# Fitting a minibinder to D,D-heptose 1,7-bisphosphate phosphatase

The surface this binder covers on bacterial D,D-heptose 1,7-bisphosphate phosphatase is mostly helical, with nonpolar side chains set among polar and charged ones. The 64-residue minibinder meets it with two helices and the loop between them. Structures and binding effects here are predictions, not measurements, and may be mistaken.

Target sequence: MTTQAIFLDRDGTLNEDPGYLGDPLKVKIFPGVGEALSRLKNNYHFKLIVISNQSGISRGLITEKQVYSVNRMVNTLLAKHNVQIDAFYFCPHHPDFSTAEESECRKPSTQMILRAAEEHNINLSGSYFVGDSVADIKCGLNAGLKTILVKTGNGRESLSILQKENKIPSFVADNFSEVSNYIINDSTGVNN

Starting binder: MSAEQRRRRRELIAKFDALMEQLDELEDEPEIRGEVSSENAAEIAAINAEMLDVVEELEELEEQ

A model of the two together, with the target as the first chain:
């Protein structure tokens, strides 16, 4: 028995991106995210998995402990909506500050997605990637996932770049209410 | 912000840090994976509720 997942970027997608977020007290979840994720998990039984690039670690701006603390705070804030992220994966590396081998985890590489799929028994063909960056959409496309670009964070700039590169997301959402509606309609075949 | 408000803020930050450390001890790995054991689920929920209360009071102090 396998399960479908919603793969999610963190900063700019779930929460505001102040740049190199390392202080859990600065986490601000976007409106509608908690409600949407609660619905997707509790009513439609998707696993929720965060896939993030955290180059602030290799740049020496934040620590792994700080990334863990921010991830825990995301779940603490989501708890008021009776939902939690099932797993968090992050890549601490960037090729400007790390070896090529170390940087192999970084999106748009599918390494973190494939690891999550193995560890959580995920069926990728029925799964989605939601993000605000070019790297997120490319990562999802590289893994054969349906992709959703949100216009929060870097989303508007990312859409422009993706259109020029002919890397078209499956859906472009203004907010997480639209994300959840698209996924529900697409996964249940009620799109007529 | 008053001196009393700054003292309360420091107290709340210290409490937040202690609660986060308690979660760290209960969640053997920093990653939040799949299932939380039922043994710890109630304790984690109580800590999350306390953390939410602390965050709300900190936000109220910042609005003052």
């Amino acid at each position: 028995m396998t399960t479908q997942a919603i793969f999610l970027d963190r900063d700019g997608t779930l929460n505001e991106d102040p740049g190199y977020l390392g202080d859990p007290l600065k986490v601000k979840i976007f409106p509608g995210v908690g409600e949407a994720l609660s619905r997707l998990k509790n009513n439609y039984h998707f696993k929720l998995i965060v896939i993030s690039n955290q180059s602030g670690i290799s740049r020496g701006l934040i620590t792994e402990k700080q990334v863990y603390s921010v991830n825990r705070m995301v779940n603490t804030l989501l708890a008021k909506h009776n939902v939690q992220i099932d797993a968090f994966y992050f890549c601490p590396h960037h090729p400007d500050f790390s070896t090529a081998e170390e940087s192999e985890c970084r999106k748009p590489s599918t390494q973190m997605i494939l690891r999550a799929a193995e560890e959580h028994n995920i069926n990728l063909s029925g799964s989605y990637f939601v993000g605000d960056s070019v790297a997120d959409i490319k990562c999802g496309l590289n893994a054969g996932l349906k992709t959703i670009l949100v216009k929060t964070g870097n989303g508007r700039e990312s859409l422009s770049i993706l259109q020029k590169e002919n890397k078209i997301p499956s859906f472009v959402a203004d907010n997480f209410s639209e994300v959840s509606n698209y996924i529900i309609n697409d996964s249940t075949g009620v799109n007529n | 912000m008053s001196a009393e408000q700054r003292r309360r803020r420091r107290e709340l930050i210290a409490k937040f840090d202690a609660l986060m450390e308690q979660l760290d001890e209960l969640e053997d790995e920093p990653e939040i994976r799949g299932e939380v054991s039922s043994e710890n689920a109630a304790e984690i929920a109580a800590i999350n509720a306390e953390m939410l209360d602390v965050v709300e009071e900190l936000e109220e102090l910042e609005e003052q």

At the start, the binder's first helix lies against target Pro24, Leu25, Ser69, Arg72 and Met73, while its second touches Leu25, Met73, Thr76, Leu77 and Lys80. Each round makes one mutation in the parent, meaning the best design so far, and is judged against it.

## E27L

What happens when Glu27, in the binder's first helix, becomes leucine?

Predicted binding is improved. The glutamate forms a salt bridge with target Arg72, whereas leucine packs against that residue. Arginine offers a hydrocarbon stem as well as a charged tip, and covering it may be worth more than a charge pair that competes with water. Binder Val55 loses contact with target Met73, but E27L is carried forward.

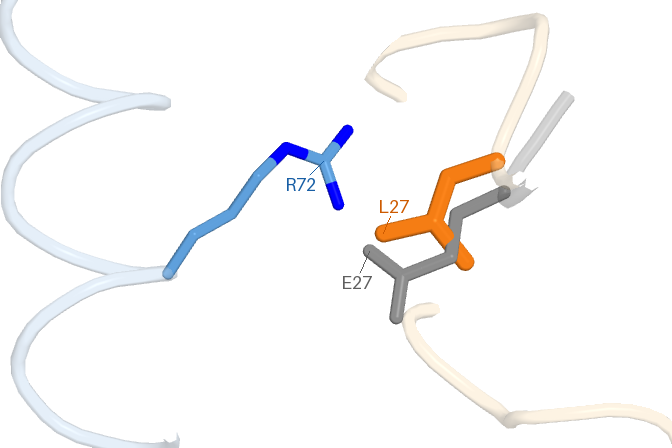
E27L beside target Arg72, with the old side chain in gray, the new one in orange and the target in blue. In every panel, a dashed line is a polar contact in that particular model; some don't hold up in repeat predictions, and the text doesn't count them.

## M20F

How does phenylalanine fare in place of Met20 in the binder's first helix?

It is predicted to bind worse, and methionine stays. Both side chains rest against target Pro24, Ser69 and Arg72, but in the mutant, binder Pro30 leaves target Tyr68. A flexible methionine may adapt to this spot more easily than a rigid ring.

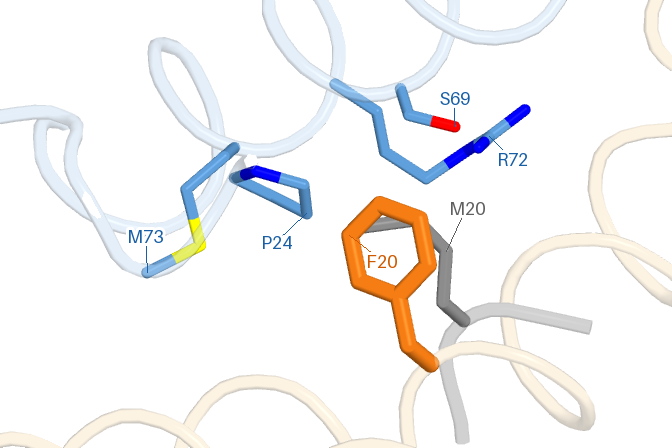
M20F among target Pro24, Ser69, Arg72 and Met73.

## L27Q

What if the binder's new Leu27 gives way to glutamine?

Predicted binding is essentially unchanged, so the parent keeps leucine. Glutamine trades the packing against target Arg72 for a hydrogen bond to it. Since these two neutral residues do about equally well, the earlier gain may owe more to removing glutamate's charge than to adding a nonpolar group.

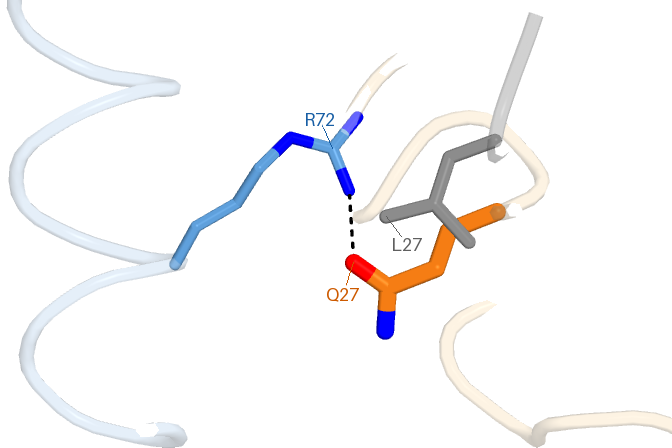
L27Q next to target Arg72.

## L58A

What follows from shortening Leu58, in the binder's second helix, to alanine?

Predicted affinity decreases sharply, and the mutation is dropped. Alanine still touches target Leu25, as leucine does, but the binder shifts. Binder Phe16 leaves target Leu25, binder Met20 leaves target Pro24, and binder Leu27 leaves target Arg72.

New contacts do not compensate: binder Arg9 pairs with target Asp23, and Phe16 reaches target Arg72 and Thr76. Leucine's bulk may help set the position of the whole binder.

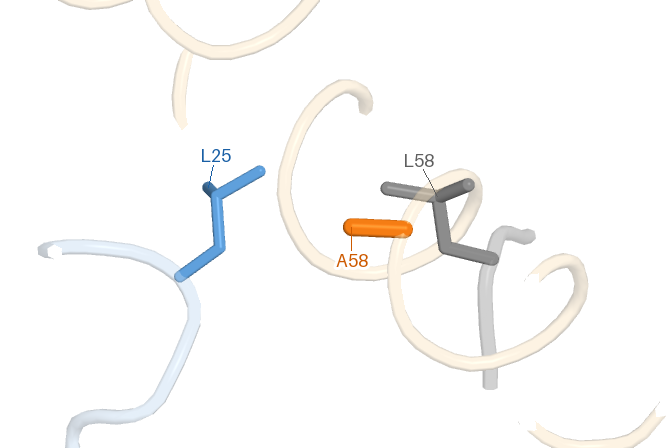
L58A with target Leu25.

## L58N

How does asparagine, which is polar and nearer to leucine in size, do at the same position?

It comes out behind in the prediction, so Leu58 remains. Asparagine touches target Leu25 and hydrogen bonds to its backbone, yet the binder again shifts, losing the same contacts through Phe16, Met20 and Leu27. Binder Arg9, Met51 and Val55 pick up target Asp23, Arg72 and Met73, respectively. Both replacements suggest that the parent's seating depends on a sizeable nonpolar side chain here.

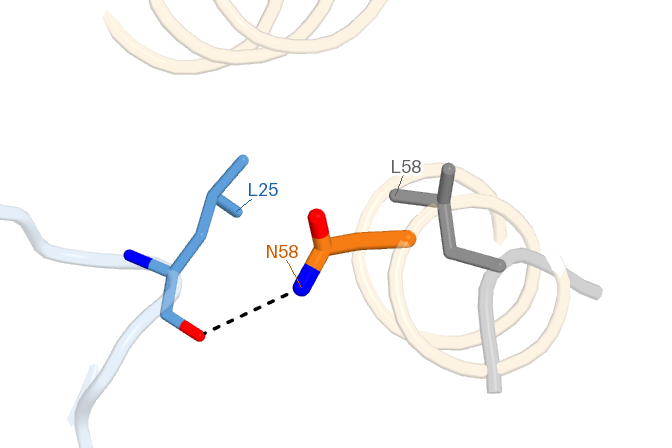
L58N with target Leu25.

## R33N

Does it matter if Arg33, in the binder's loop, becomes asparagine?

Predicted affinity stays about level, and arginine is retained. In the starting design it forms a salt bridge with target Glu119 and lies near the like charge of target Arg115, but in this parent it only grazes target Asp86 and Ala87. Asparagine makes no lasting contact, so there seems little to lose.

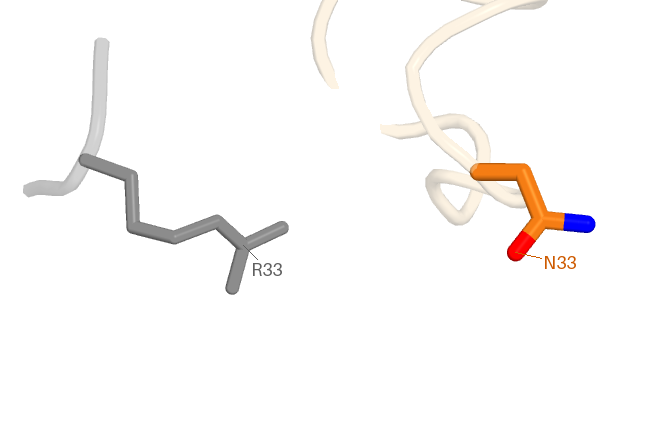
R33N, with the old binder overlaid on the new pose and no target residue close enough to draw.

## F16L

What is the effect of exchanging Phe16, in the binder's first helix, for leucine?

Predicted binding is greatly reduced, and Phe16 stays. The ring lies against target Pro24, Leu25 and Met73, a nonpolar cluster that suits a broad hydrophobic side chain. The leucine mutant cannot be placed reliably on the target, so its contacts are unknown. A reasonable inference is that phenylalanine anchors the binder with a fit that leucine cannot reproduce.

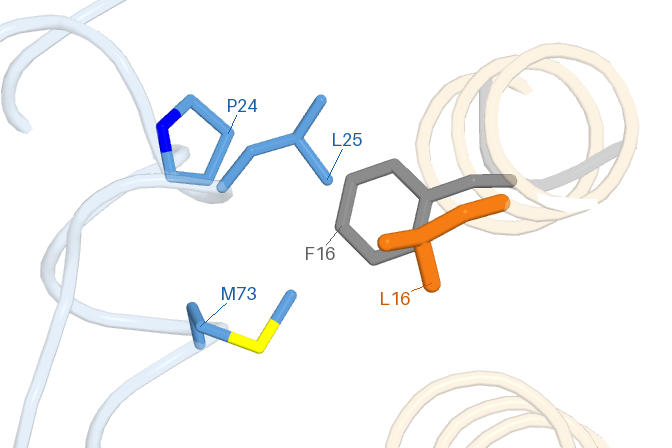
F16L with target Pro24, Leu25 and Met73.

## N48Q

What comes of lengthening Asn48, in the binder's second helix, to glutamine?

Predicted affinity increases greatly. Asparagine touches target Thr76 and hydrogen bonds to it. Glutamine still rests on Thr76, adds packing against target Ala79 and makes its hydrogen bond with target Gln84 instead. The extra methylene probably lets the amide reach a better placed partner while covering more surface. N48Q joins E27L in the parent.

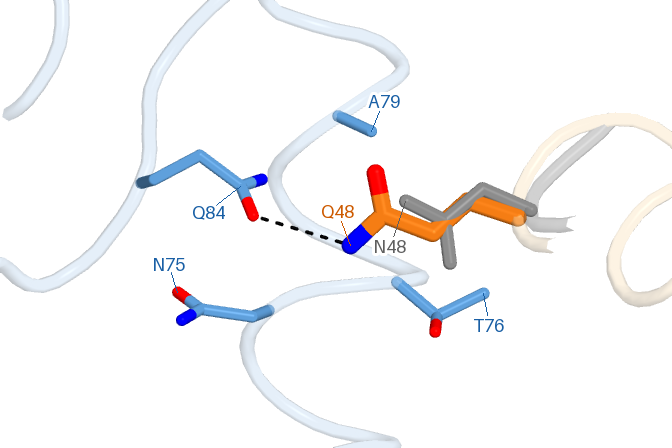
N48Q among target Asn75, Thr76, Ala79 and Gln84.

## D24T

How does the binder respond when Asp24, in its first helix, becomes threonine?

It is predicted to bind about as well, and aspartate is kept. The salt bridge to target Arg72 gives way to a hydrogen bond and packing with the same residue. Threonine's hydroxyl and methyl groups appear to be a fair exchange for the charge.

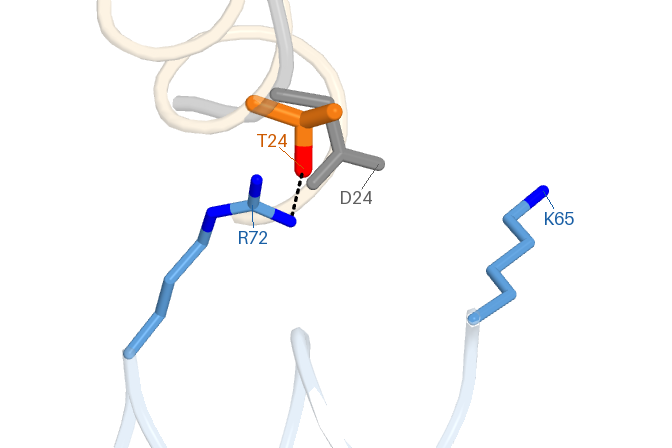
D24T near target Lys65 and Arg72.

## M20F alongside N48Q

What does phenylalanine at binder position 20 do now that the parent carries Gln48?

It comes out far behind in the prediction and is discarded. The ring again keeps methionine's partners, target Pro24, Ser69 and Arg72. This time binder Gln48 loses target Ala79, and binder Leu58 loses target Leu25. In both parents the losses appear away from the mutation, which suggests that making room for the ring disturbs the fit elsewhere.

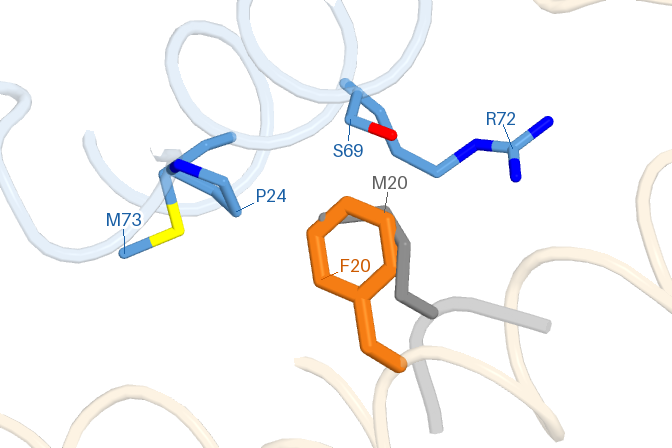
M20F in the Gln48 parent, with target Pro24, Ser69, Arg72 and Met73.

## E57Q

What if Glu57, in the binder's second helix, is neutralized to glutamine?

Predicted binding is effectively unchanged, so the parent stands. Neither side chain holds a contact with the target, which probably explains why the charge matters so little. Binder Asp24 gains packing against target Arg72, without evident benefit.

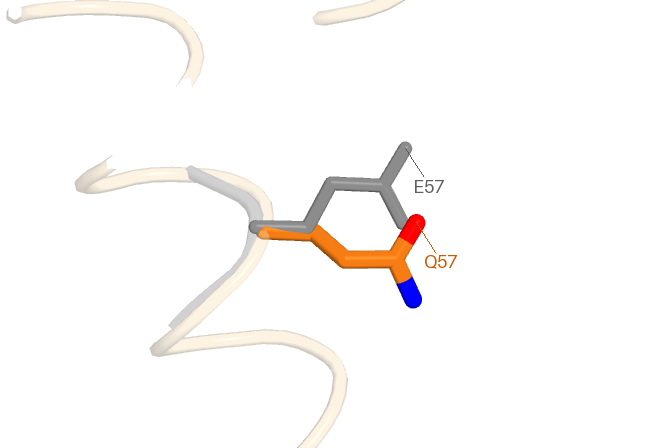
E57Q, with no target residue near enough to show.

## I13K

How does lysine do in place of Ile13 in the binder's first helix?

The two come out roughly even in the prediction, and isoleucine stays. Isoleucine only brushes target Leu25, while lysine packs against it, presumably through its long hydrocarbon stem. A fuller contact need not raise predicted affinity.

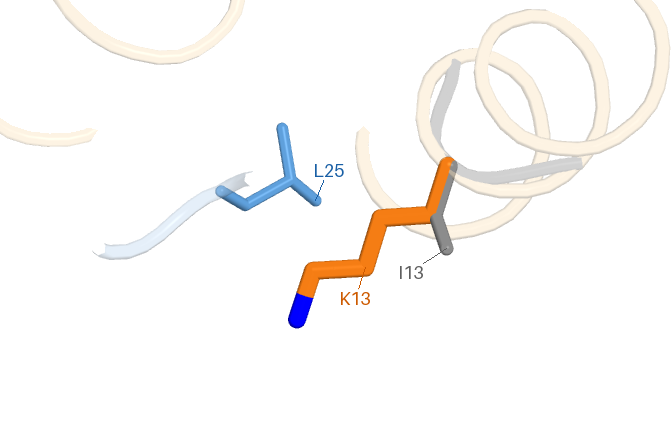
I13K beside target Leu25.

## P30H

What happens when the binder's loop takes histidine instead of Pro30?

Predicted affinity holds about steady, and the mutation is not adopted. Proline sits against target Tyr68, a common pairing of a compact ring with an aromatic one, whereas histidine finds no stable partner. That contact appears to contribute little.

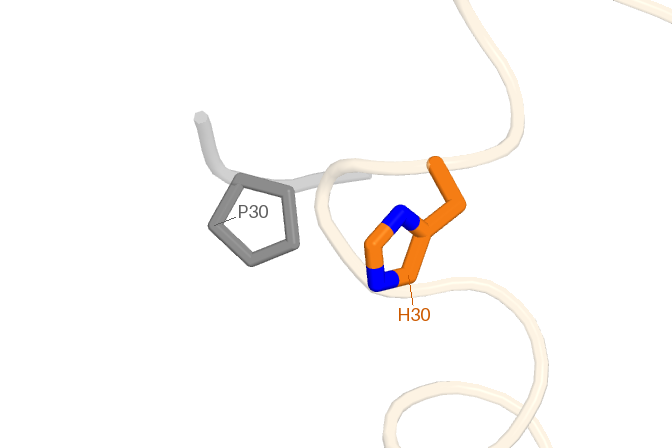
P30H, with the old binder superimposed on the new pose and no target residue within drawing range.

## F16W

What does the larger ring system of tryptophan do in place of binder Phe16?

It is predicted to impair binding severely, so phenylalanine remains. Tryptophan touches the same target residues, Pro24, Leu25 and Met73. Binder Asp24 and Val55 gain packing against target Arg72 and Met73, respectively, while binder Pro30 loses target Tyr68.

These contacts do not explain so large a drop. Taken with the leucine result, it suggests that the site is selective about size and shape.

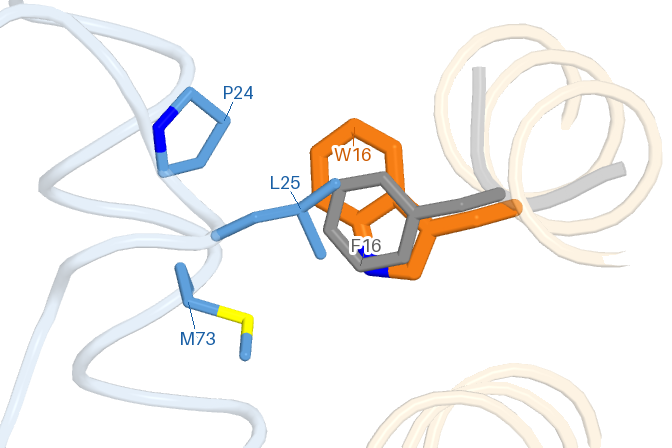
F16W against target Pro24, Leu25 and Met73.

## R33K

Does swapping the binder's Arg33 for lysine, also positive, make a difference?

Predicted binding is much the same, and Arg33 is kept. In this parent, neither residue engages the target consistently. As with asparagine, the result points to a tolerant loop position.

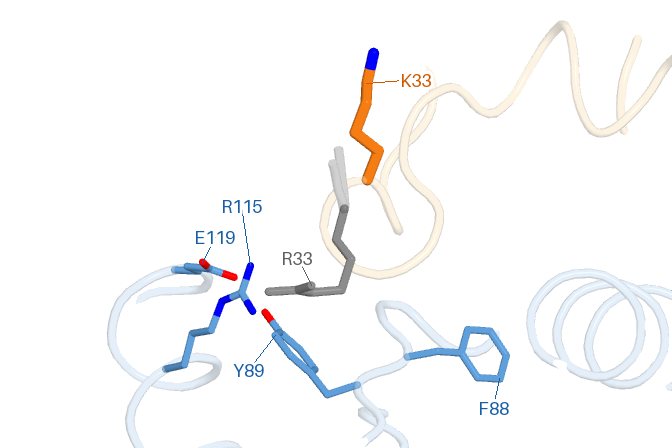
R33K with target Phe88, Tyr89, Arg115 and Glu119.

## P30R

How does a long, charged arginine fare in place of binder Pro30?

It is predicted to bind about equally well, and proline stays. Like histidine, arginine gives up the contact with target Tyr68 and settles on nothing else, further evidence that this contact is dispensable.

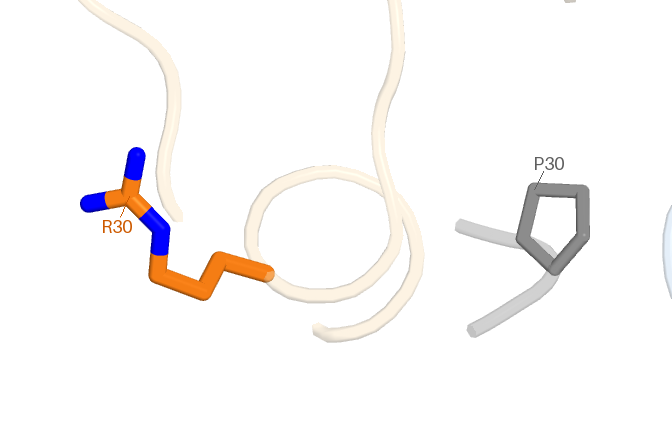
P30R, with the old binder laid over the new pose and no target residue close enough to appear.

## The resulting design

The best design is E27L/N48Q. It is predicted to bind far better than the starting binder, and its interface is modelled with confidence.

Final binder: MSAEQRRRRRELIAKFDALMEQLDELLDEPEIRGEVSSENAAEIAAIQAEMLDVVEELEELEEQ

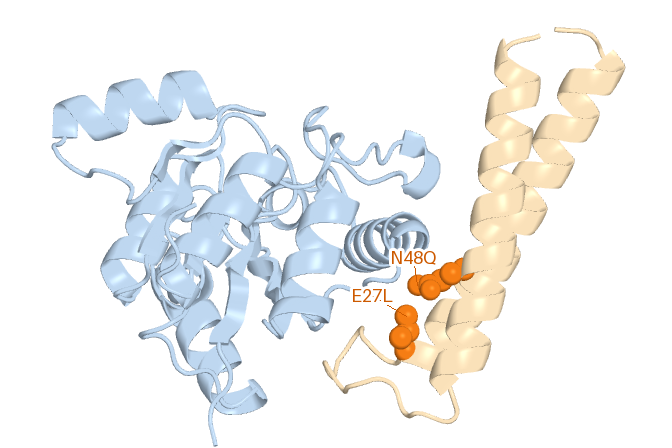
The whole complex, with the target in pale blue, the binder in pale orange and the side chains of binder Leu27 and Gln48 as orange spheres.

## What this target wants from a binder

The predictions favor a closely fitted nonpolar core: binder Phe16 on target Pro24, Leu25 and Met73, a flexible Met20 on target Pro24, Ser69 and Arg72, and a full-sized Leu58 on target Leu25. At binder position 48 they favor glutamine, long enough to reach target Ala79 and Gln84. Target Arg72 does not appear to need each salt bridge it can make: neutral leucine or glutamine suits binder position 27, and threonine matches aspartate at position 24.

In the final model, binder Leu23, Met51 and Leu52 add packing, and binder Glu21 and Glu35 pair with target Lys65 and Lys47, respectively, though no round tests their importance. Binder positions 13, 30, 33 and 57 tolerate the replacements tried.

The changes to avoid, according to the predictions, are shrinking or enlarging the binder's Phe16, putting a rigid ring at position 20, and making position 58 small or polar. A side chain can keep all its target neighbors and still be predicted to weaken binding.